# Side-chain replacements in a minibinder against PilZ

The target was the pilus protein PilZ from Novosphingobium: MYAGNPGDRLSGRHEVLLSARCRKSPWKVFDVEIGNLGAGGCSILRSRESFAQGEEVTLRFAHLKPRKARVRWVREGAVGIEFVHALAPATITDLNARYGLSMALPQHPA

The starting binder was an 84-residue minibinder: SIIMILKKIIKIQKKLIKKTKKLVKKNKKNPKIKKILFKILKYQRNALFLLQDLLAEQMPGDDAAFEYDDDDFSFNEINDFLAQ

Modelled complex:
């Protein structure tokens, strides 16, 4: 894995993995790992729980408030997440500064 | 105000969680007691997070009023133990 390497744009999908807390209901909360974080969403890249397309969840990660989100797609090895309210540009800048993240553009692979 | 009350309740809930974690560690070799304590801890942490969600709704911006806590027991660890 190369930090800041041009190969990150072409050859590798160097996804920054953040630990996140996912809540499906008040009593169903579990840890996931997310990547491909952009203003409008992210991907869940590791989870012990399965997801269904259209399912609503709450994600909490980093220093941010919990984010209401919806499962946009489910594919082998990844779950696409769309935030109900997009992250502000300043928030994306702050995340990059705090965590050394390289944010995906465009924000929605589906 | 609701913000002041929520902050006080959150502080108390965090103290309860810390005490429950201490009991789990003291009883790590007793699976029957540990199972009960993990169930209590799970409810306490879920309640804490709902309270924090409610507090966050009272505040502007994307930033939380609180740091993401390091925890001795992840949700996955607790859920796995309770599912046995």
């Amino acid at each position: 894995m190369y930090a800041g390497n041009p190969g990150d744009r072409l050859s590798g999908r160097h996804e920054v993995l953040l630990s996140a807390r996912c809540r499906k209901s008040p009593w169903k909360v579990f840890d996931v790992e997310i990547g491909n974080l952009g203003a409008g969403g992210c991907s869940i890249l590791r989870s012990r729980e399965s997801f269904a397309q259209g399912e609503e969840v709450t994600l909490r990660f980093a220093h941010l408030k919990p984010r209401k989100a919806r499962v946009r797609w489910v594919r082998e090895g990844a779950v696409g997440i769309e935030f109900v309210h997009a992250l502000a540009p300043a928030t994306i800048t702050d995340l990059n500064a705090r965590y050394g993240l390289s944010m995906a553009l465009p924000q929605h692979p589906a | 105000s609701i913000i002041m009350i929520l902050k006080k309740i959150i502080k108390i809930q965090k103290k309860l969680i810390k005490k429950t974690k201490k009991l789990v560690k003291k009883n790590k070799k007793n699976p029957k007691i540990k199972k009960i304590l993990f169930k209590i801890l799970k409810y306490q942490r879920n309640a804490l997070f709902l309270l924090q969600d409610l507090l966050a709704e009272q505040m502007p911006g994307d930033d939380a009023a609180f740091e993401y806590d390091d925890d001795d027991f992840s949700f996955n660890e607790i859920n796995d133990f309770l599912a046995q």

The site lay across the target's strands and adjoining loops. It was rich in basic residues, including Arg21, Arg23, Arg60, Lys65 and Arg67, with nonpolar surface at Trp27, Val29, Phe30 and Pro66. The binder covered it with its second helix, a long acidic loop and its third helix.

All structures and outcomes were computed rather than measured, with each effect judged by comparing predicted interfaces. Each design was made from, and compared with, the best one up to that point, called the parent sequence.

1. F66L replaced a binder loop phenylalanine that rested against target Arg60. Computed binding was essentially unchanged, and the parent sequence stayed. The leucine only grazed target Arg60 and His63, which suggested that the ring's contact had been dispensable.

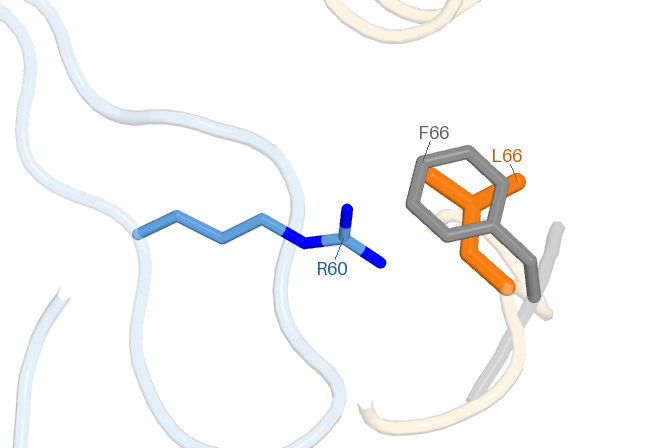
F66L beside target Arg60, with the old side chain in gray, the new one in orange and the target in blue. Each close-up shows one of several predicted models, with close polar atoms joined by dashes; the text counts only contacts that most of the models share.

2. P60R and D62R put two arginines into the binder's loop. The backbone of Pro60 had hydrogen-bonded to target Lys65, while Asp62 had formed a salt bridge with target Arg67 and hydrogen bonds to Lys65, Ala88 and Thr91. Predicted affinity fell sharply, and the pair was dropped. The binder could not be placed reliably. Lost anchoring and repulsion from a basic surface were plausible causes, though neither replacement was tested alone.

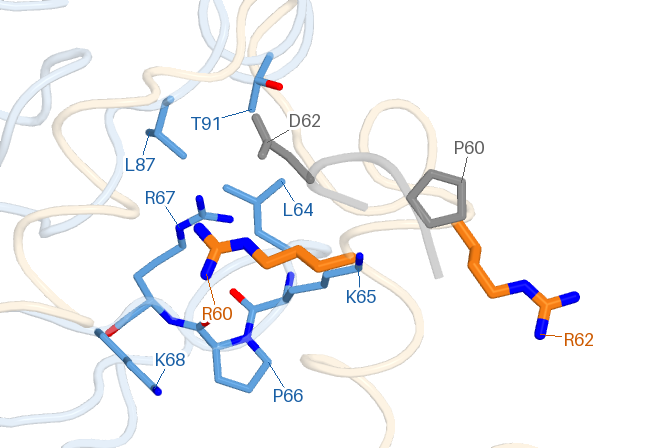
P60R and D62R laid onto the parent's pose, near target Lys65, Arg67, Leu87 and Thr91.

3. Binder Tyr68, in the loop, only brushed target Ala20, Arg21, Arg60 and Ala62 before the replacement Y68M. The modelled interface was about as good as before, and tyrosine was retained. Methionine settled against target Arg21, Arg60 and Phe61, but this closer fit brought no evident benefit.

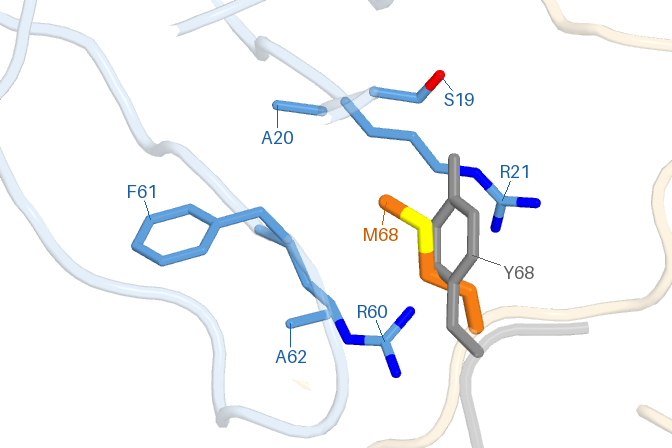
Y68M with target Arg21, Arg60, Phe61 and their neighbours.

4. D53Y exchanged an aspartate in the binder's second helix that formed a salt bridge with target Arg23 and touched Pro66. Predicted affinity held level, leaving the parent sequence in place. Tyrosine lay against target Thr58, Pro66 and Lys68, so added packing may have made up for the missing charge pair.

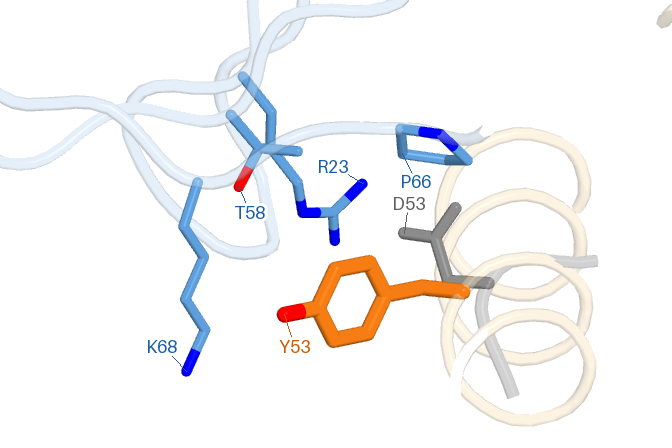
D53Y among target Arg23, Thr58, Pro66 and Lys68.

5. A47I enlarged an alanine of the binder's second helix that had no consistent contact with the target. The modelled interface improved, and this design became the parent sequence. Isoleucine reached target Trp27, probably covering part of the indole ring that a methyl group could not. Nearby, binder Phe49 gained contacts with target Thr58 and Pro66, although binder Ala64 lost its hold on target His63 and Leu64.

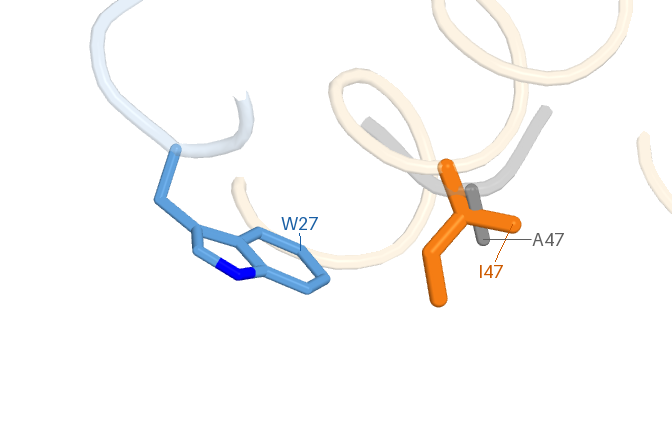
A47I next to target Trp27.

6. D69S and N76S came together. In the binder's loop, Asp69 had made salt bridges with target Arg21 and Arg60; in its third helix, Asn76 had contacted target Asp31 and Arg48. Computed binding went down, and neither was kept. Binder Ser69 found no steady partner, and Ser76 retained only a backbone hydrogen bond to target Asp31. The lost charge pairing, the reduced packing or both could have been responsible.

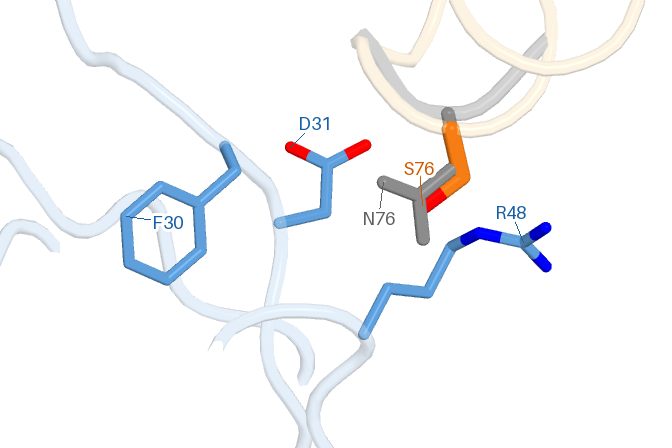
N76S with target Phe30, Asp31 and Arg48.

7. D53V and F66W replaced binder Asp53, now paired with target Arg23 and Lys68, and binder Phe66, now lying against target Lys65 and Pro66. Predicted affinity hardly moved, so the parent sequence stood. Valine touched target Pro66, while tryptophan spread over target Arg60 and Leu64 through Pro66 and made a backbone hydrogen bond with His63. Extra packing may have offset the lost salt bridges, but the two effects could not be separated.

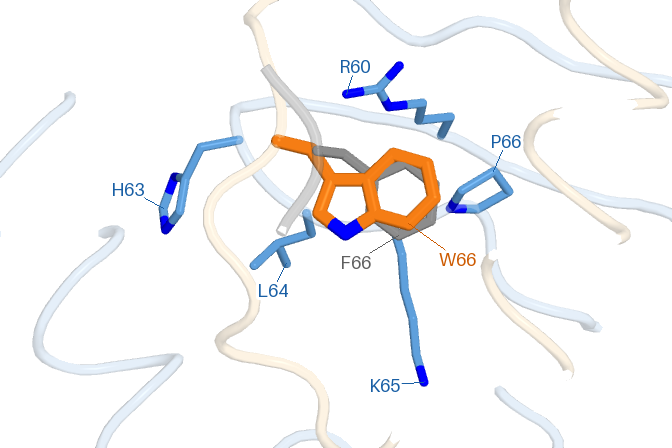
F66W beside target Arg60 and the loop from His63 to Pro66.

8. F66K put a positive charge where the binder's phenylalanine met target Lys65 and Pro66. Computed binding stayed about the same, and the replacement was not carried forward. Lysine made no lasting contact, and binder Tyr68 took over those two target residues. The loop seemed able to rearrange, which would explain its tolerance of very different side chains here.

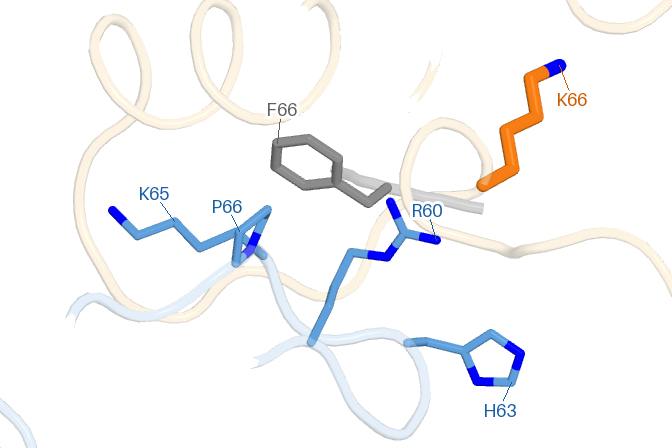
F66K with target Arg60, His63, Lys65 and Pro66.

9. D53E added one methylene to the binder acid that bridged target Arg23 and Lys68. The design was predicted to bind more tightly and became the parent sequence. Glutamate gave up the bridge to target Lys68 but kept the one to Arg23, hydrogen-bonded to Thr58 and lay along Arg23, Thr58 and Pro66. Its length apparently let it combine aspartate's charge pairing with the sort of packing that tyrosine had offered.

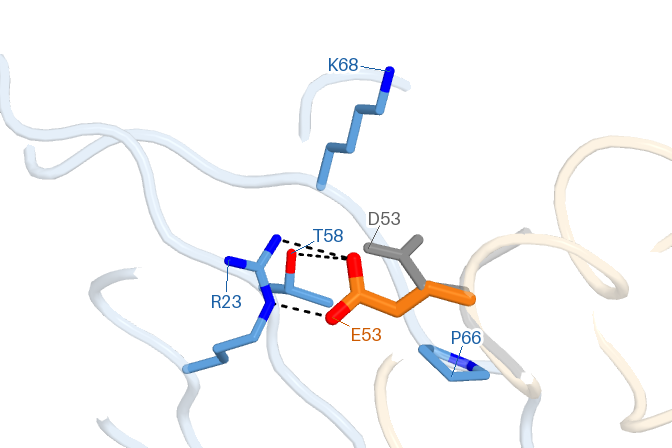
D53E among target Arg23, Thr58, Pro66 and Lys68.

10. A64V was combined with N76Q. Binder Ala64 had shared a backbone hydrogen bond with target His63, and binder Asn76 had hydrogen-bonded to target Asp31 through both backbone and side chain while touching Arg48. The modelled interface deteriorated, and the pair was set aside. Valine merely skimmed target His63 and Lys65, and glutamine kept only the Arg48 contact. Either larger side chain may have upset the spacing needed for those hydrogen bonds.

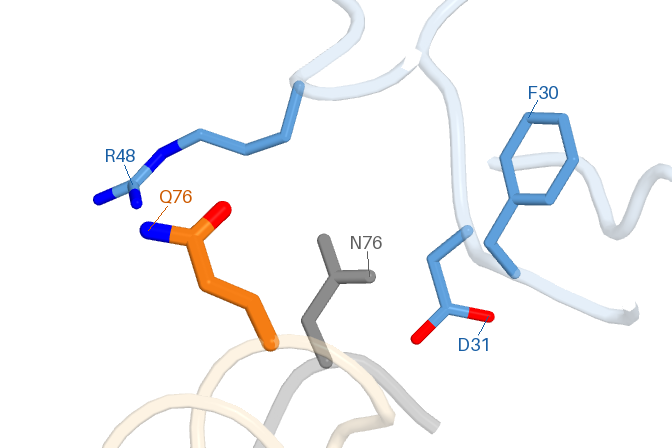
N76Q near target Phe30, Asp31 and Arg48.

11. E53R reversed the charge of the binder glutamate that engaged target Arg23, Thr58 and Pro66. Computed binding went down steeply, and glutamate stayed. No trustworthy arrangement of the complex emerged, so new contacts could not be assigned. Since uncharged residues had been tolerated in place of aspartate, repulsion from target Arg23 and Lys68 probably added to the cost of losing the salt bridge.

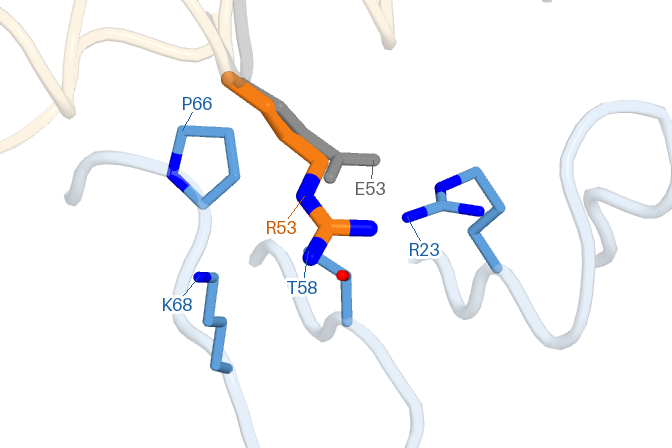
E53R superimposed on the parent's pose, with target Arg23, Thr58, Pro66 and Lys68.

12. In the binder's third helix, F75N replaced a ring nestled against target Arg21, Val29 and Phe30. This design was predicted to bind far more weakly and was not kept. Asparagine contacted only target Asp31, adding a hydrogen bond there, while binder Ser74 and Asn76 lost hydrogen bonds to the same residue. A small polar group was apparently a poor substitute for nonpolar cover on this strand.

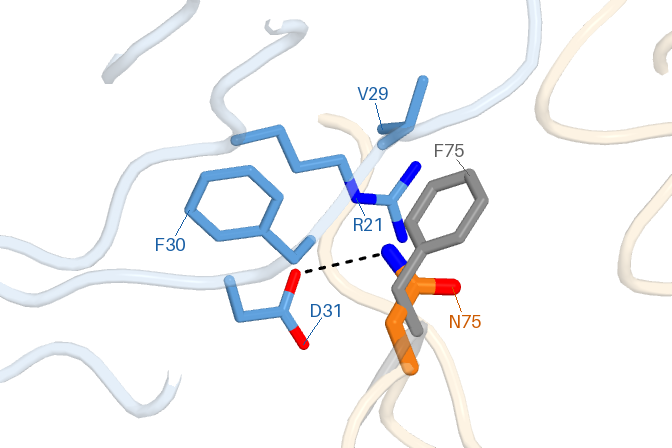
F75N with target Arg21, Val29, Phe30 and Asp31.

13. F49K and A64S altered the binder's second helix and loop. Phe49 had lain across target Arg21, Arg23, Thr58 and Arg60, and the backbone of Ala64 had bonded to target His63. Predicted affinity fell a long way, and both were discarded. The binder's placement was too uncertain to interpret. A lysine among arginines, where a flat ring had fitted, seemed the likelier cause, but a contribution from the serine could not be excluded.

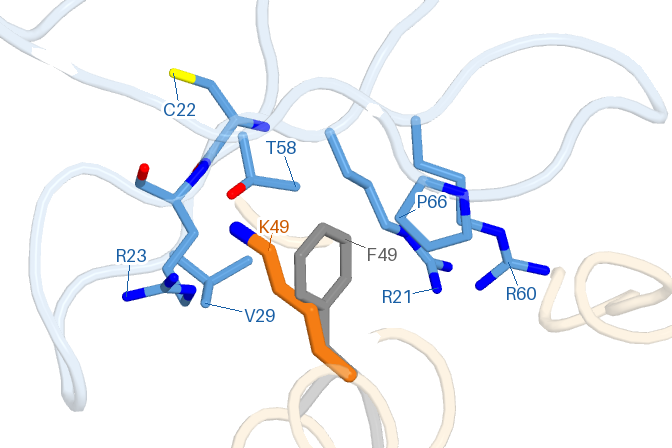
F49K laid onto the parent's pose, near target Arg21, Arg23, Val29, Thr58 and Arg60.

14. Y43R and Q52E both lay in the binder's second helix, where Tyr43 leaned on target Trp27 and Gln52 lightly touched target Arg60 and Pro66. Computed binding went up, and both entered the parent sequence. Arginine preserved the contact with target Trp27, while glutamate formed a salt bridge with Arg60 and pressed against Pro66. The new charge pair was an attractive explanation, but arginine also sits well on aromatic rings, and neither replacement was isolated.

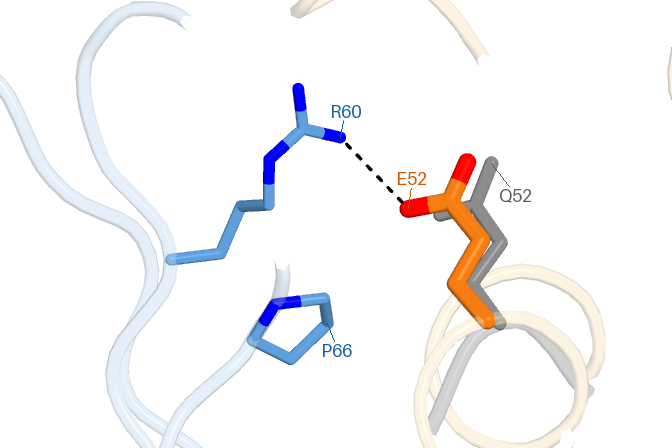
Q52E beside target Arg60 and Pro66.

15. E52Y put an aromatic ring in place of the binder glutamate that met target Arg60 and Pro66. The modelled interface deteriorated markedly, so the parent sequence was retained. Tyrosine still touched target Pro66 but could not make the salt bridge. This suggested that the charge mattered, although the ring's bulk may have carried its own cost.

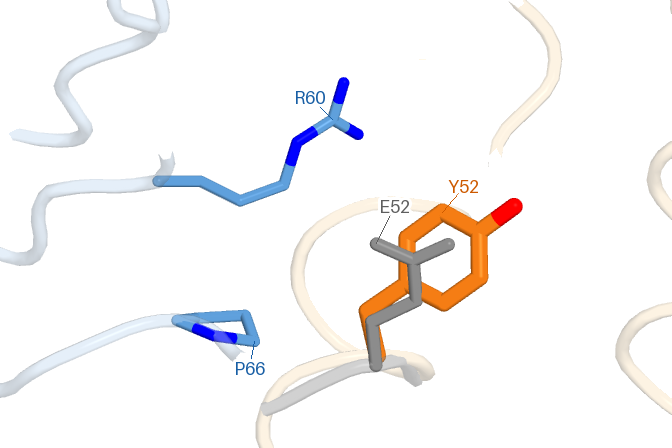
E52Y beside target Arg60 and Pro66.

16. I47R and E53V replaced binder Ile47, which rested on target Trp27, and binder Glu53, which bonded to target Arg23 and Thr58. Predicted affinity fell greatly, and neither went forward. Arginine had no stable contact, valine touched only target Pro66, and binder Arg43 also came away from target Trp27. Valine had earlier been tolerated alongside F66W, but in place of the less favorable aspartate, so losses at both positions probably contributed here.

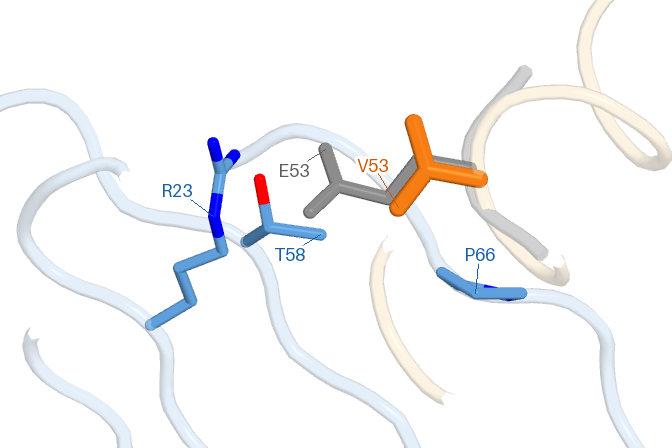
E53V with target Arg23, Thr58 and Pro66.

17. F75L placed an aliphatic side chain where the binder's ring covered target Arg21, Val29 and Phe30. The design was predicted to bind about as tightly as the parent sequence, which stayed. Leucine kept those contacts and the backbone hydrogen bond to target Asp31. Set beside the asparagine result, this implied a need for hydrophobic bulk more than for aromaticity.

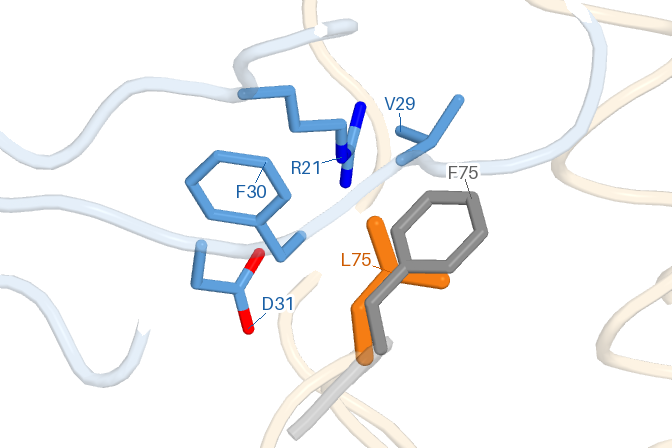
F75L with target Arg21, Val29, Phe30 and Asp31.

18. N76Y enlarged the binder asparagine that sat against target Asp31 and Arg48 and hydrogen-bonded to the former. Computed binding went down, and asparagine was retained. Tyrosine touched both residues and still bonded to the backbone of target Asp31, but the hydrogen bond from its own backbone disappeared, as did the contact of binder Arg43 with target Trp27. The larger ring may have shifted how the binder sat.

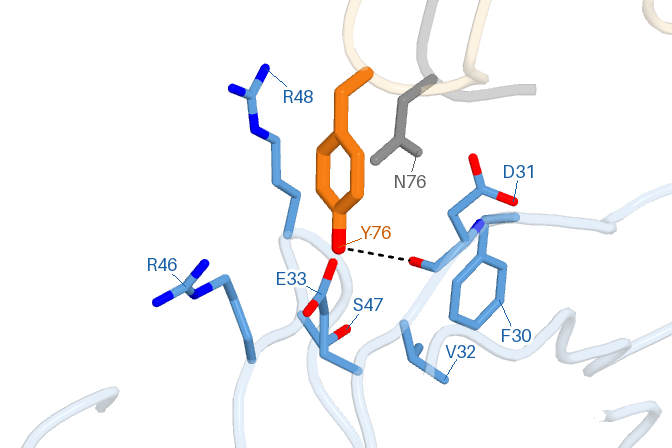
N76Y among target Phe30 to Glu33 and Arg46 to Arg48.

The best overall was design 14, which carried Y43R, A47I, Q52E and D53E: SIIMILKKIIKIQKKLIKKTKKLVKKNKKNPKIKKILFKILKRQRNILFLLEELLAEQMPGDDAAFEYDDDDFSFNEINDFLAQ

It was predicted to bind far more tightly than the starting binder, and its interface was modelled with confidence.

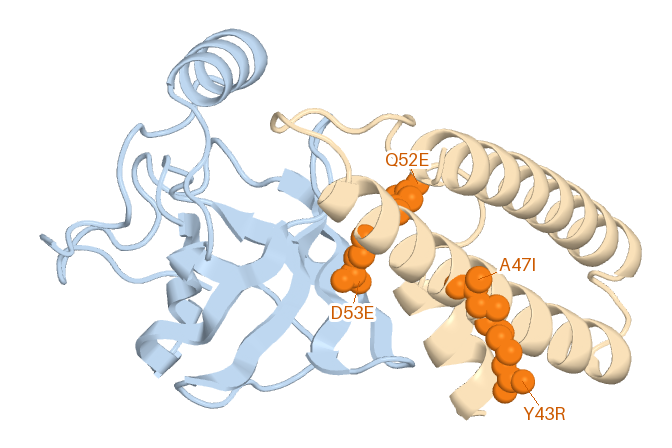
The final complex, with the target in pale blue, the binder in pale orange and side chains that differ from the start as orange spheres.

The predictions favored a second helix that paired acids with the target's arginines and covered the nonpolar surface beside them. Glutamate was preferred at binder position 52, facing target Arg60, and at 53, reaching target Arg23 and Thr58. Isoleucine suited binder position 47 against target Trp27, which either tyrosine or arginine could also touch from position 43. Binder Phe49 lay at the centre of the arginine cluster, and binder Asp62 tied the loop to target Lys65, Arg67 and Thr91. Both looked worth preserving, though each was changed only as part of a pair.

In the binder's third helix, the models favored phenylalanine or leucine at 75, over target Val29 and Phe30, and asparagine at 76, hydrogen-bonded to target Asp31. Binder loop positions 66 and 68 accepted the replacements tried without gaining from them. The changes to avoid were positive charge at binder position 53, and probably at 47, 49 and around 60 to 62, a small polar residue at 75, and tyrosine at 52 or 76.